# Tracing mutations in a minibinder against a VapC family toxin

The binder covered a mixed surface on its target, a type II toxin-antitoxin system VapC family toxin from Eggerthellaceae. The site took in a hydrophobic stretch near the N-terminus, a helix rich in charged residues, an exposed strand and the acidic C-terminal tail. The 87-residue minibinder lay across it with its first and third helices.

Target sequence: MIVLDSNAAINIVKNTDEGKALQALILDNEEVIAPDLFVYEVSNIVRNYIQFKNTDIKTAMDFGRNACGLVDGFVNCEDMWDEVTAEAVHNQHSSYDIFYFVLARRNNATLFTLDKKLQEICVKNKVNCVYLDEEF

Starting binder sequence: KKKRREKIWELLHLISRVSFLVRLAEDGDDDVDEDELEDLIKEMEELAKELENDDDDDDDETEDDAVAVLLEMVKYVVSKYENLQNQ

Computed backbone of the complex, before any changes:
Amino acid sequence: MIVLDSNAAINIVKNTDEGKALQALILDNEEVIAPDLFVYEVSNIVRNYIQFKNTDIKTAMDFGRNACGLVDGFVNCEDMWDEVTAEAVHNQHSSYDIFYFVLARRNNATLFTLDKKLQEICVKNKVNCVYLDEEF
Amino acid sequence: KKKRREKIWELLHLISRVSFLVRLAEDGDDDVDEDELEDLIKEMEELAKELENDDDDDDDETEDDAVAVLLEMVKYVVSKYENLQNQ
Repeated sequence: MIVLDSNAAINIVKNTDEGKALQALILDNEEVIAPDLFVYEVSNIVRNYIQFKNTDIKTAMDFGRNACGLVDGFVNCEDMWDEVTAEAVHNQHSSYDIFYFVLARRNNATLFTLDKKLQEICVKNKVNCVYLDEEF
Repeated sequence: KKKRREKIWELLHLISRVSFLVRLAEDGDDDVDEDELEDLIKEMEELAKELENDDDDDDDETEDDAVAVLLEMVKYVVSKYENLQNQ
């Protein structure tokens, strides 16, 4: 079972070097899940491509559609917010990324991320993760 | 005997842990146990060798692609560790 963060998903659909590596690590029949926050983040990323990166609207919307299509199931953030808040305080980190960490921990899943800080939190708390830095 | 897929996951998780410890050592953190890090790197390299030599007849192209990525990740992490030792 994989928990996929939104930036990792966007890199996969854009076919970046990191995205290609992450996609290869999604083995056949592995379930991919994400907190429903993922959808809000993808929407904002797509908006930024259209408004600030001069990306063709159809191309940007396809990135968003395909990124959401990588996820087999979304988990309601309302079910996690209290645990997420406690962990965000404990790890001195903004709560948005902690939804992914908590979801991975609850499911004994591997978190796929490109965020260095989130990887550090995962390792310190014995939560399985994949991380690729940009020099990979 | 473990399935190839279980070894893939085991190596992937070990790479993530070793990568974090190498980065911590690069940043000068005294929480890094150098003996533990060296043992984990050896374990990682041994598991990579097992996985590279484990030629299953399962015809799973996704596993072949994943193993190739894992071997590159191991090389990258070992390179960073070796650079740290040479400074």

All structures and effects on binding here came from a prediction model, so they are plausible estimates and not measurements. Each mutant of the binder was compared with the baseline, the best design up to that point.

## 1. L12K, S16V, A66W and Y76S

Predicted affinity fell sharply with L12K, S16V, A66W and Y76S, and the model could not place the mutant reliably. In the starting design, binder Leu12 had rested against target Leu25 and Val130, so lysine probably brought charge into a hydrophobic patch. Valine also removed the hydroxyl of binder Ser16, and serine the ring that binder Tyr76 had laid along the target's tail.

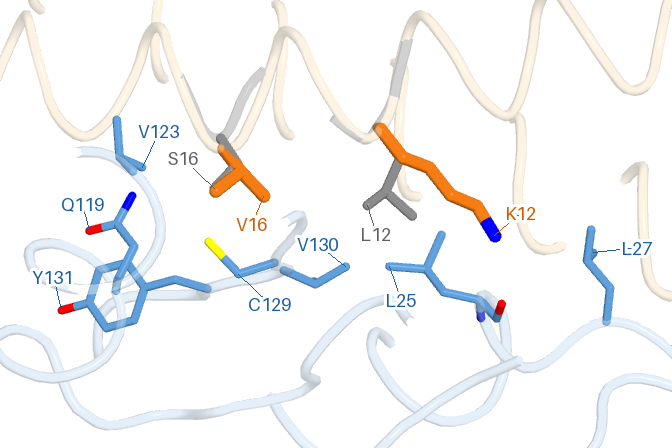
L12K and S16V, laid onto the earlier pose near target Leu25, Gln119 and Val130, with old side chains gray, new ones orange and target residues blue. Each close-up shows one of several predicted models, with close polar atoms joined by dashes; the text counts only contacts that most of the models share.

## 2. R5I and M73R

R5I with M73R caused a steep fall in predicted affinity and left the binding mode uncertain. Isoleucine could not reproduce the salt bridge from binder Arg5 to target Glu30. Binder Met73 had nestled against target Leu132 and Phe136, unlikely partners for a charged arginine.

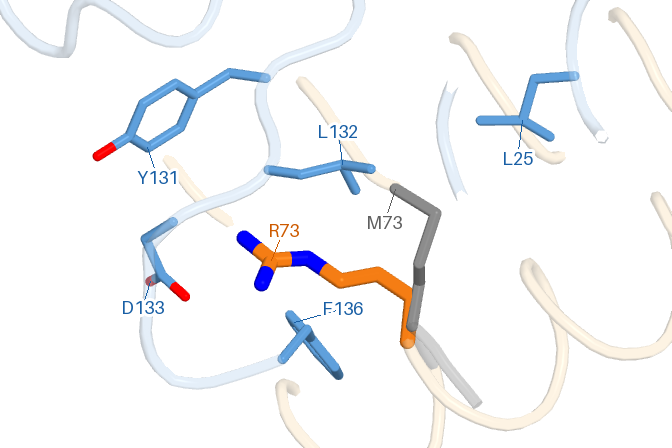
M73R beside target Leu132, Asp133 and Phe136.

## 3. R5Y, S16Q, R23A and A66E

Combining R5Y, S16Q, R23A and A66E sent predicted affinity far below the baseline. No dependable complex emerged. Alanine lacked the reach and charge that had linked binder Arg23 to target Gln119 and Glu120, while binder Glu66 would have faced target Leu25 and Leu27.

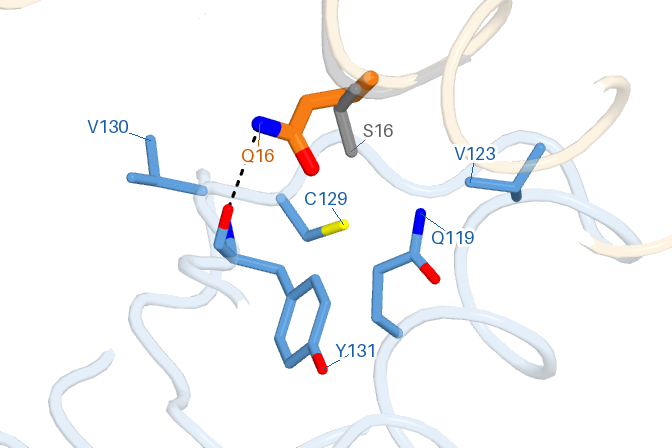
S16Q near target Gln119, Val123 and Cys129.

## 4. H13L and R23E

For H13L with R23E, predicted affinity dropped heavily. Binder Leu13 lost the histidine's hydrogen bond to target Thr110. Reversing the charge at binder position 23 broke the salt bridge to target Glu120, and although the glutamate hydrogen-bonded to target Tyr131, it sat near the like-charged Asp133.

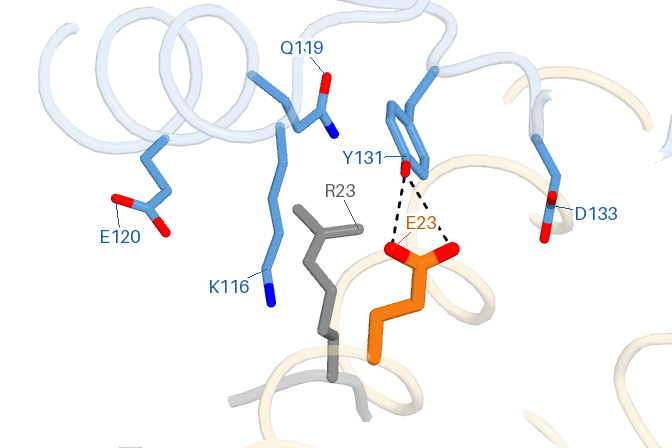
R23E with target Lys116, Glu120, Tyr131 and Asp133.

## 5. S16E and E72P

S16E and E72P together lowered predicted affinity greatly. Binder Glu16 still hydrogen-bonded to the backbone of target Cys129 but lost the serine's link to Gln119. Binder Pro72 met target Phe136, yet proline lacks the amide hydrogen a helix needs and may have strained the third helix.

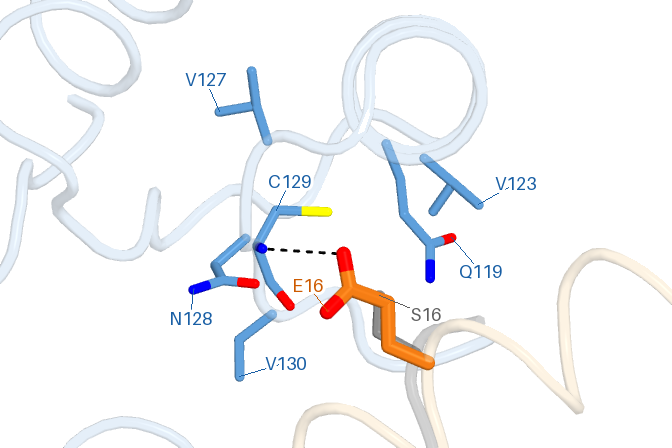
S16E among target Gln119, Val123 and Cys129.

## 6. F20Y and T62S

Predicted affinity rose with F20Y and T62S, making this mutant the baseline. Binder Tyr20 kept the phenylalanine's seat on target Glu120, Val123 and Lys124 and also reached Tyr131, while binder Ser62 hydrogen-bonded to the backbone of target Asp28. Binder Ser16 and Ser19 engaged target Tyr131 too, which may have outweighed the hydrogen bonds lost at Gln119.

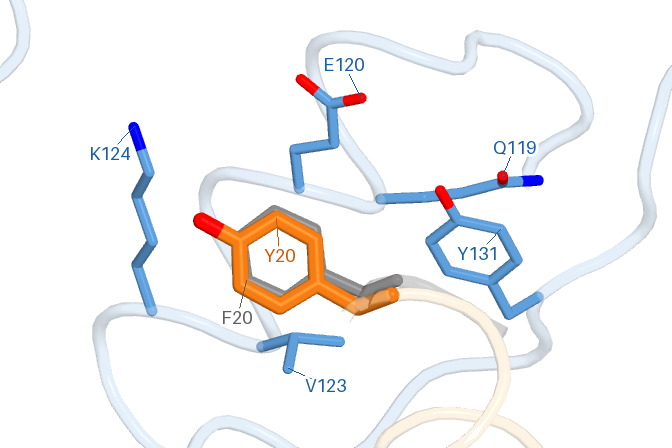
F20Y beside target Glu120, Val123, Lys124 and Tyr131.

## 7. Y20R and S62G

A large fall in predicted affinity followed Y20R and S62G. Binder Arg20 kept the tyrosine's neighbours and added a salt bridge to target Glu120, so its contacts did not explain the loss. Perhaps the flat ring mattered, or perhaps binder Gly62, which lost the bond to target Asp28, loosened its helix.

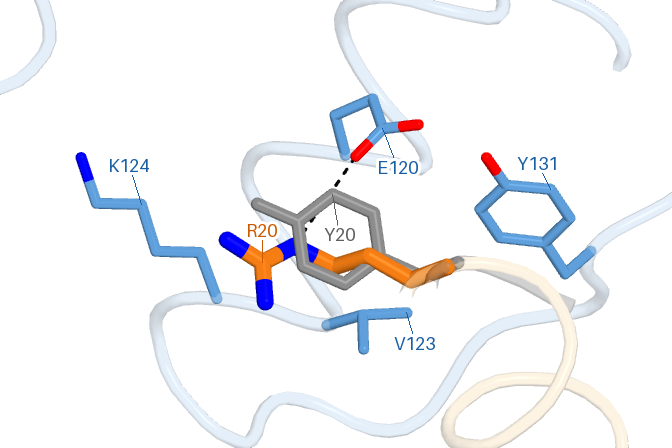
Y20R with target Glu120, Val123, Lys124 and Tyr131.

## 8. L12H, S16V, R23L and A66L

With L12H, S16V, R23L and A66L, predicted affinity plunged, and the binder's position became unclear. Valine could not replace the hydrogen bonds from binder Ser16 to the target strand's backbone, nor leucine the salt bridge from binder Arg23. Histidine also brought polarity to a spot facing target Val130.

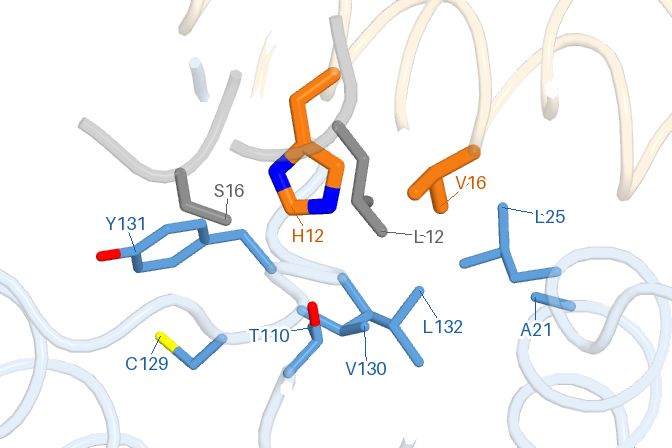
L12H and S16V near target Leu25, Cys129, Val130 and Tyr131.

## 9. R5P and L70F

The pair R5P and L70F cut predicted affinity severely and gave no trustworthy complex. Proline removed the arginine that had engaged target Leu27, Asp28 and Glu30, and may have disturbed the first helix. Phenylalanine may have been too bulky where binder Leu70 had met target Leu25.

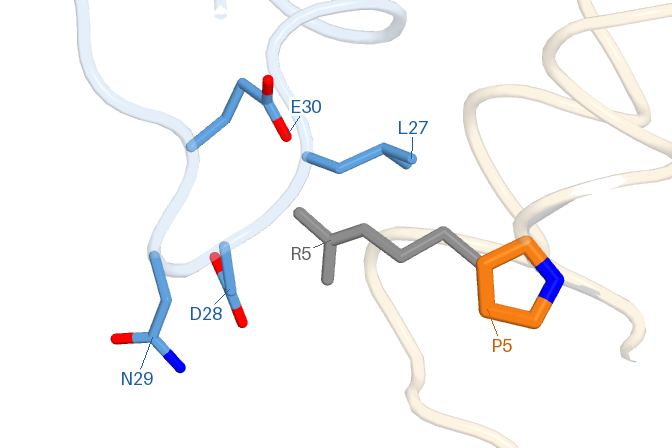
R5P, laid onto the earlier pose beside target Leu27, Asp28 and Glu30.

## 10. L12I and H13F

L12I and H13F raised predicted affinity, and both were carried forward. Binder Ile12 preserved the hydrophobic contact with target Val130. Binder Phe13 gave up the hydrogen bond to target Thr110 but lay against Lys126 and Asn128, with a backbone hydrogen bond to the latter. The ring plausibly suited this loop, since leucine had made only glancing contacts in mutant 4. Binder Ser16 meanwhile switched from the target strand to Gln119.

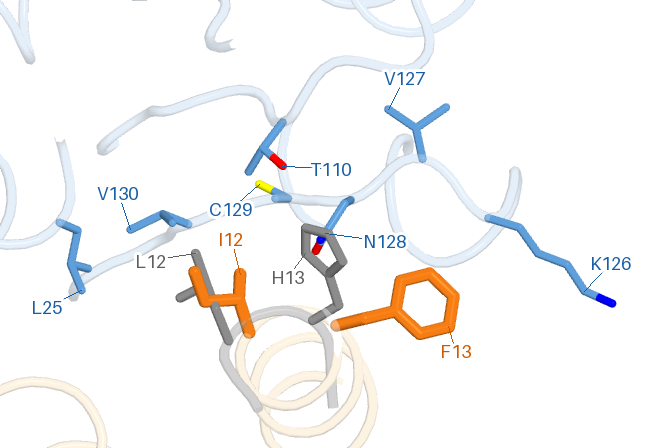
H13F and L12I near target Lys126, Asn128 and Val130.

## 11. R17Q and E52Q

Predicted affinity fell for R17Q with E52Q. Binder Gln17 only grazed target Val123, where arginine had made firm contact, and position 52 had no lasting target partner either way. Binder Phe13 also lost its contact with target Lys126 and its bond to Asn128, so the cost may have been indirect.

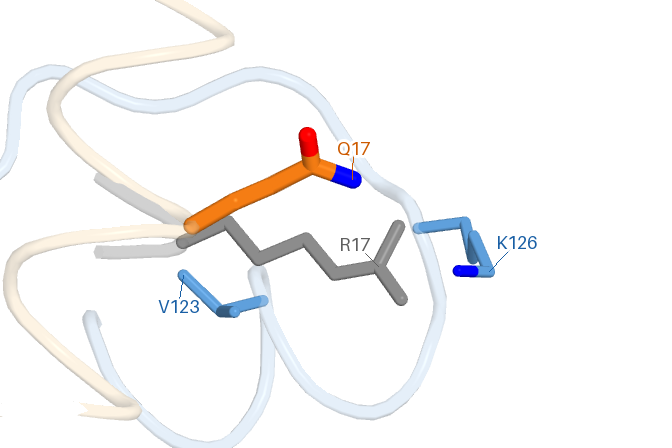
R17Q beside target Val123 and Lys126.

## 12. I12Q and S16A

Introducing I12Q and S16A reduced predicted affinity. The polar binder Gln12 merely brushed target Val130, and binder Ala16 touched target Tyr131 but lost the hydrogen bonds to Gln119. Alanine is small, so crowding alone seemed an unlikely explanation for the poor showing of mutants lacking Ser16.

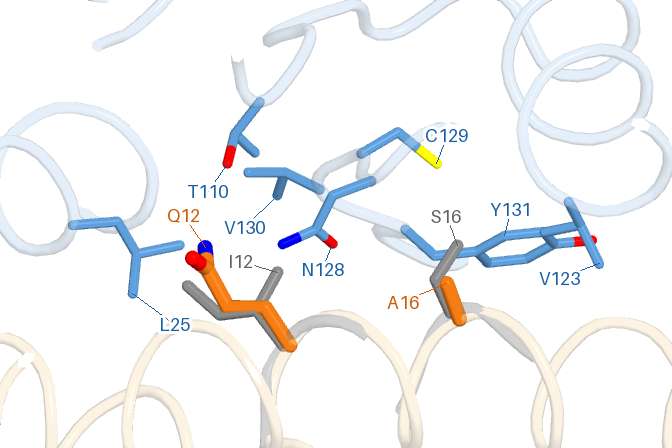
I12Q and S16A near target Asn128, Val130 and Tyr131.

## 13. R5W, F13L, L70M and Y76E

R5W, F13L, L70M and Y76E brought predicted affinity down drastically, and the model settled on no clear arrangement. The mutant gave up binder Arg5 and the rings of Phe13 and Tyr76. Binder Glu76 would also have faced target Asp133 and Glu135, probably replacing favourable contacts with repulsion.

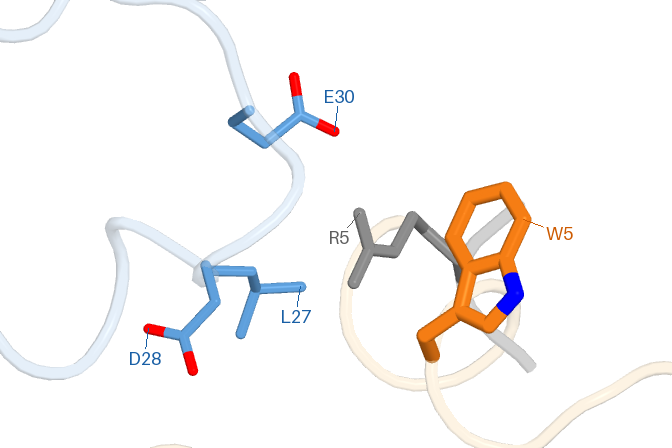
R5W beside target Leu27, Asp28 and Glu30.

## 14. I8L and Y20K

Under I8L and Y20K, predicted affinity fell a long way, with no reliable placement. Leucine was a conservative swap for binder Ile8, which had touched target Leu27. Lysine, like arginine earlier, replaced the ring over target Val123 with a flexible, charged chain, making it the likelier but unproven cause.

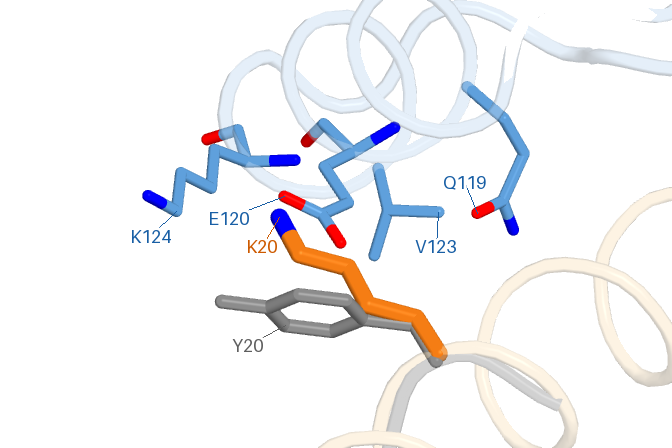
Y20K, laid onto the earlier pose near target Glu120, Val123 and Lys124.

## 15. R5Y, R17E, Y20G and R23I

The mutant carrying R5Y, R17E, Y20G and R23I showed a fall in predicted affinity. Binder Gly20 and Glu17 hardly reached target Val123, and binder Ile23 lost the polar links to target Gln119 and Glu120. Binder Leu21 and Leu24 moved against that target helix and Tyr5 hydrogen-bonded to target Asn29 and Glu30, perhaps compensating in part.

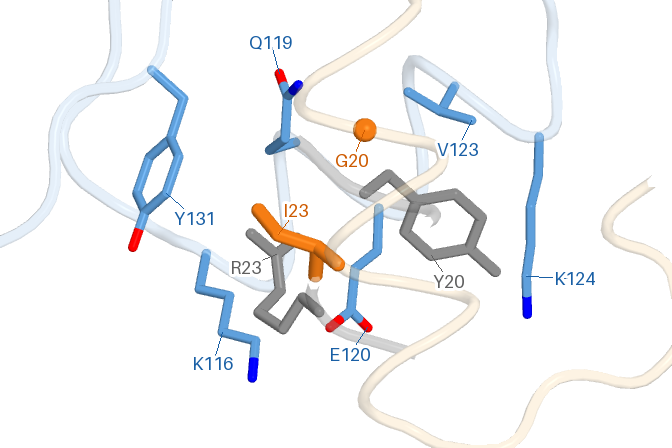
R23I and Y20G near target Lys116, Glu120 and Val123.

## 16. W9S, R17Q, S19Q and D65K

W9S, R17Q, S19Q and D65K lifted predicted affinity and formed the new baseline. Binder Ser9 shed the tryptophan's contacts with target Ile2, Leu27, Glu30 and Thr110 but added a hydrogen bond to Asn128. Binder Gln19 reached the backbone of target Tyr131, where serine had held no stable contact. These bonds may have driven the rise, since binder Gln17 and Lys65 only skimmed the target and Arg5 lost its salt bridge. R17Q had also appeared in mutant 11, so its own effect remained unclear.

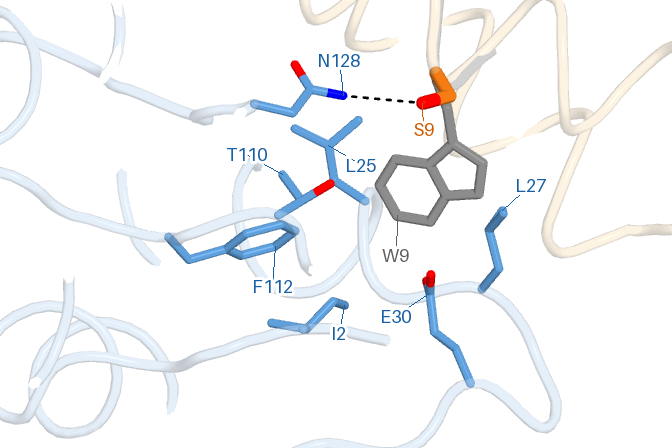
W9S with target Ile2, Leu27, Thr110 and Asn128.

## 17. A66K and E72M

After A66K and E72M, predicted affinity declined. Binder Lys66 formed a salt bridge with target Glu30 and hydrogen-bonded to the backbone of Leu25, while binder Met72 met target Phe136. However, binder Arg5 lost its hold on target Leu27 and Asp28, suggesting that the long lysine displaced existing contacts.

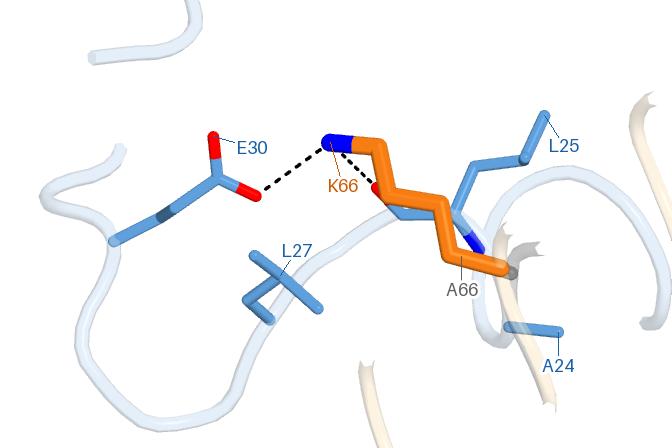
A66K beside target Leu25, Leu27 and Glu30.

## 18. Q19F and R23F

Predicted affinity went down with Q19F and R23F. Both new rings touched target Tyr131, but binder position 19 lost its bond to that residue's backbone, and position 23 its links to target Gln119 and Glu120. Aromatic contact apparently did not repay the lost polar interactions.

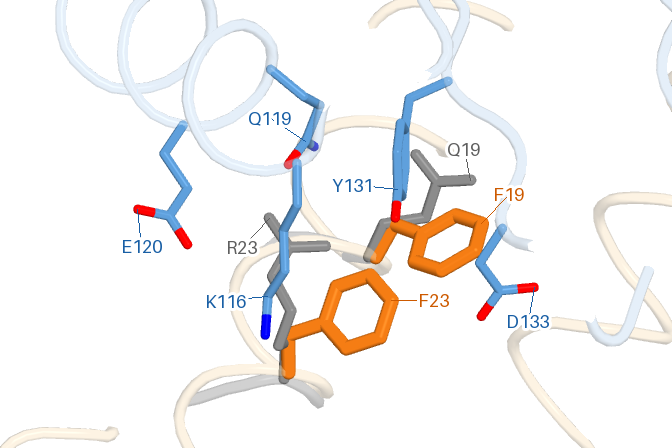
R23F and Q19F near target Gln119, Glu120 and Tyr131.

## What the predictions favor on this target

Mutant 16 was the best design, with predicted affinity far above the start and a confidently modelled interface. It carried W9S, L12I, H13F, R17Q, S19Q, F20Y, T62S and D65K.

Final binder sequence: KKKRREKISELIFLISQVQYLVRLAEDGDDDVDEDELEDLIKEMEELAKELENDDDDDDDESEDKAVAVLLEMVKYVVSKYENLQNQ

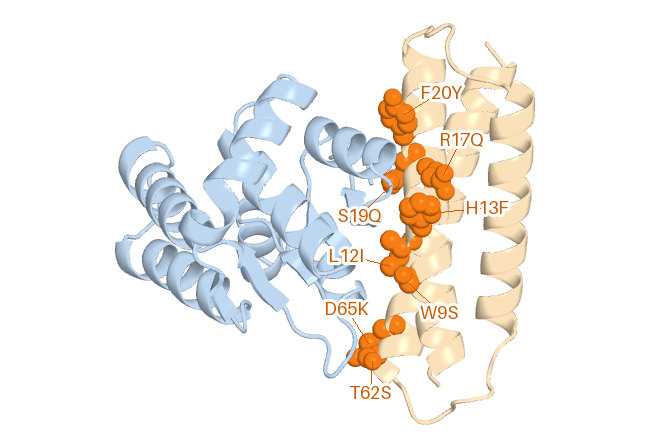
The final complex, with the target pale blue, the binder pale orange and side chains that differ from the start as orange spheres.

Mutations always came in groups, so each preference is an inference. On the binder's first helix, the predictions favored an aliphatic residue at position 12 against target Val130, and aromatic rings at 13 and 20 over target Asn128 and Val123. Around these they favored polar partners: Ser9 for target Asn128, Ser16 for Gln119, Gln19 for the Tyr131 backbone, Arg23 for Gln119 and Glu120, and Arg5 for the Asp28 backbone.

On the third helix, the favored design set Ser62 by target Asp28, and a small Ala66 with hydrophobic Val69 and Leu70 against target Leu25. Binder Met73 and Tyr76 covered target Phe136, and Lys80 paired with target Asp133.

The predictions argued against polar residues at binder position 12, larger ones at 66, losing the rings at 13, 20 or 76, and replacing Arg5, Ser16 or Arg23. Helical prolines and acidic side chains facing the target's acidic tail also looked best avoided.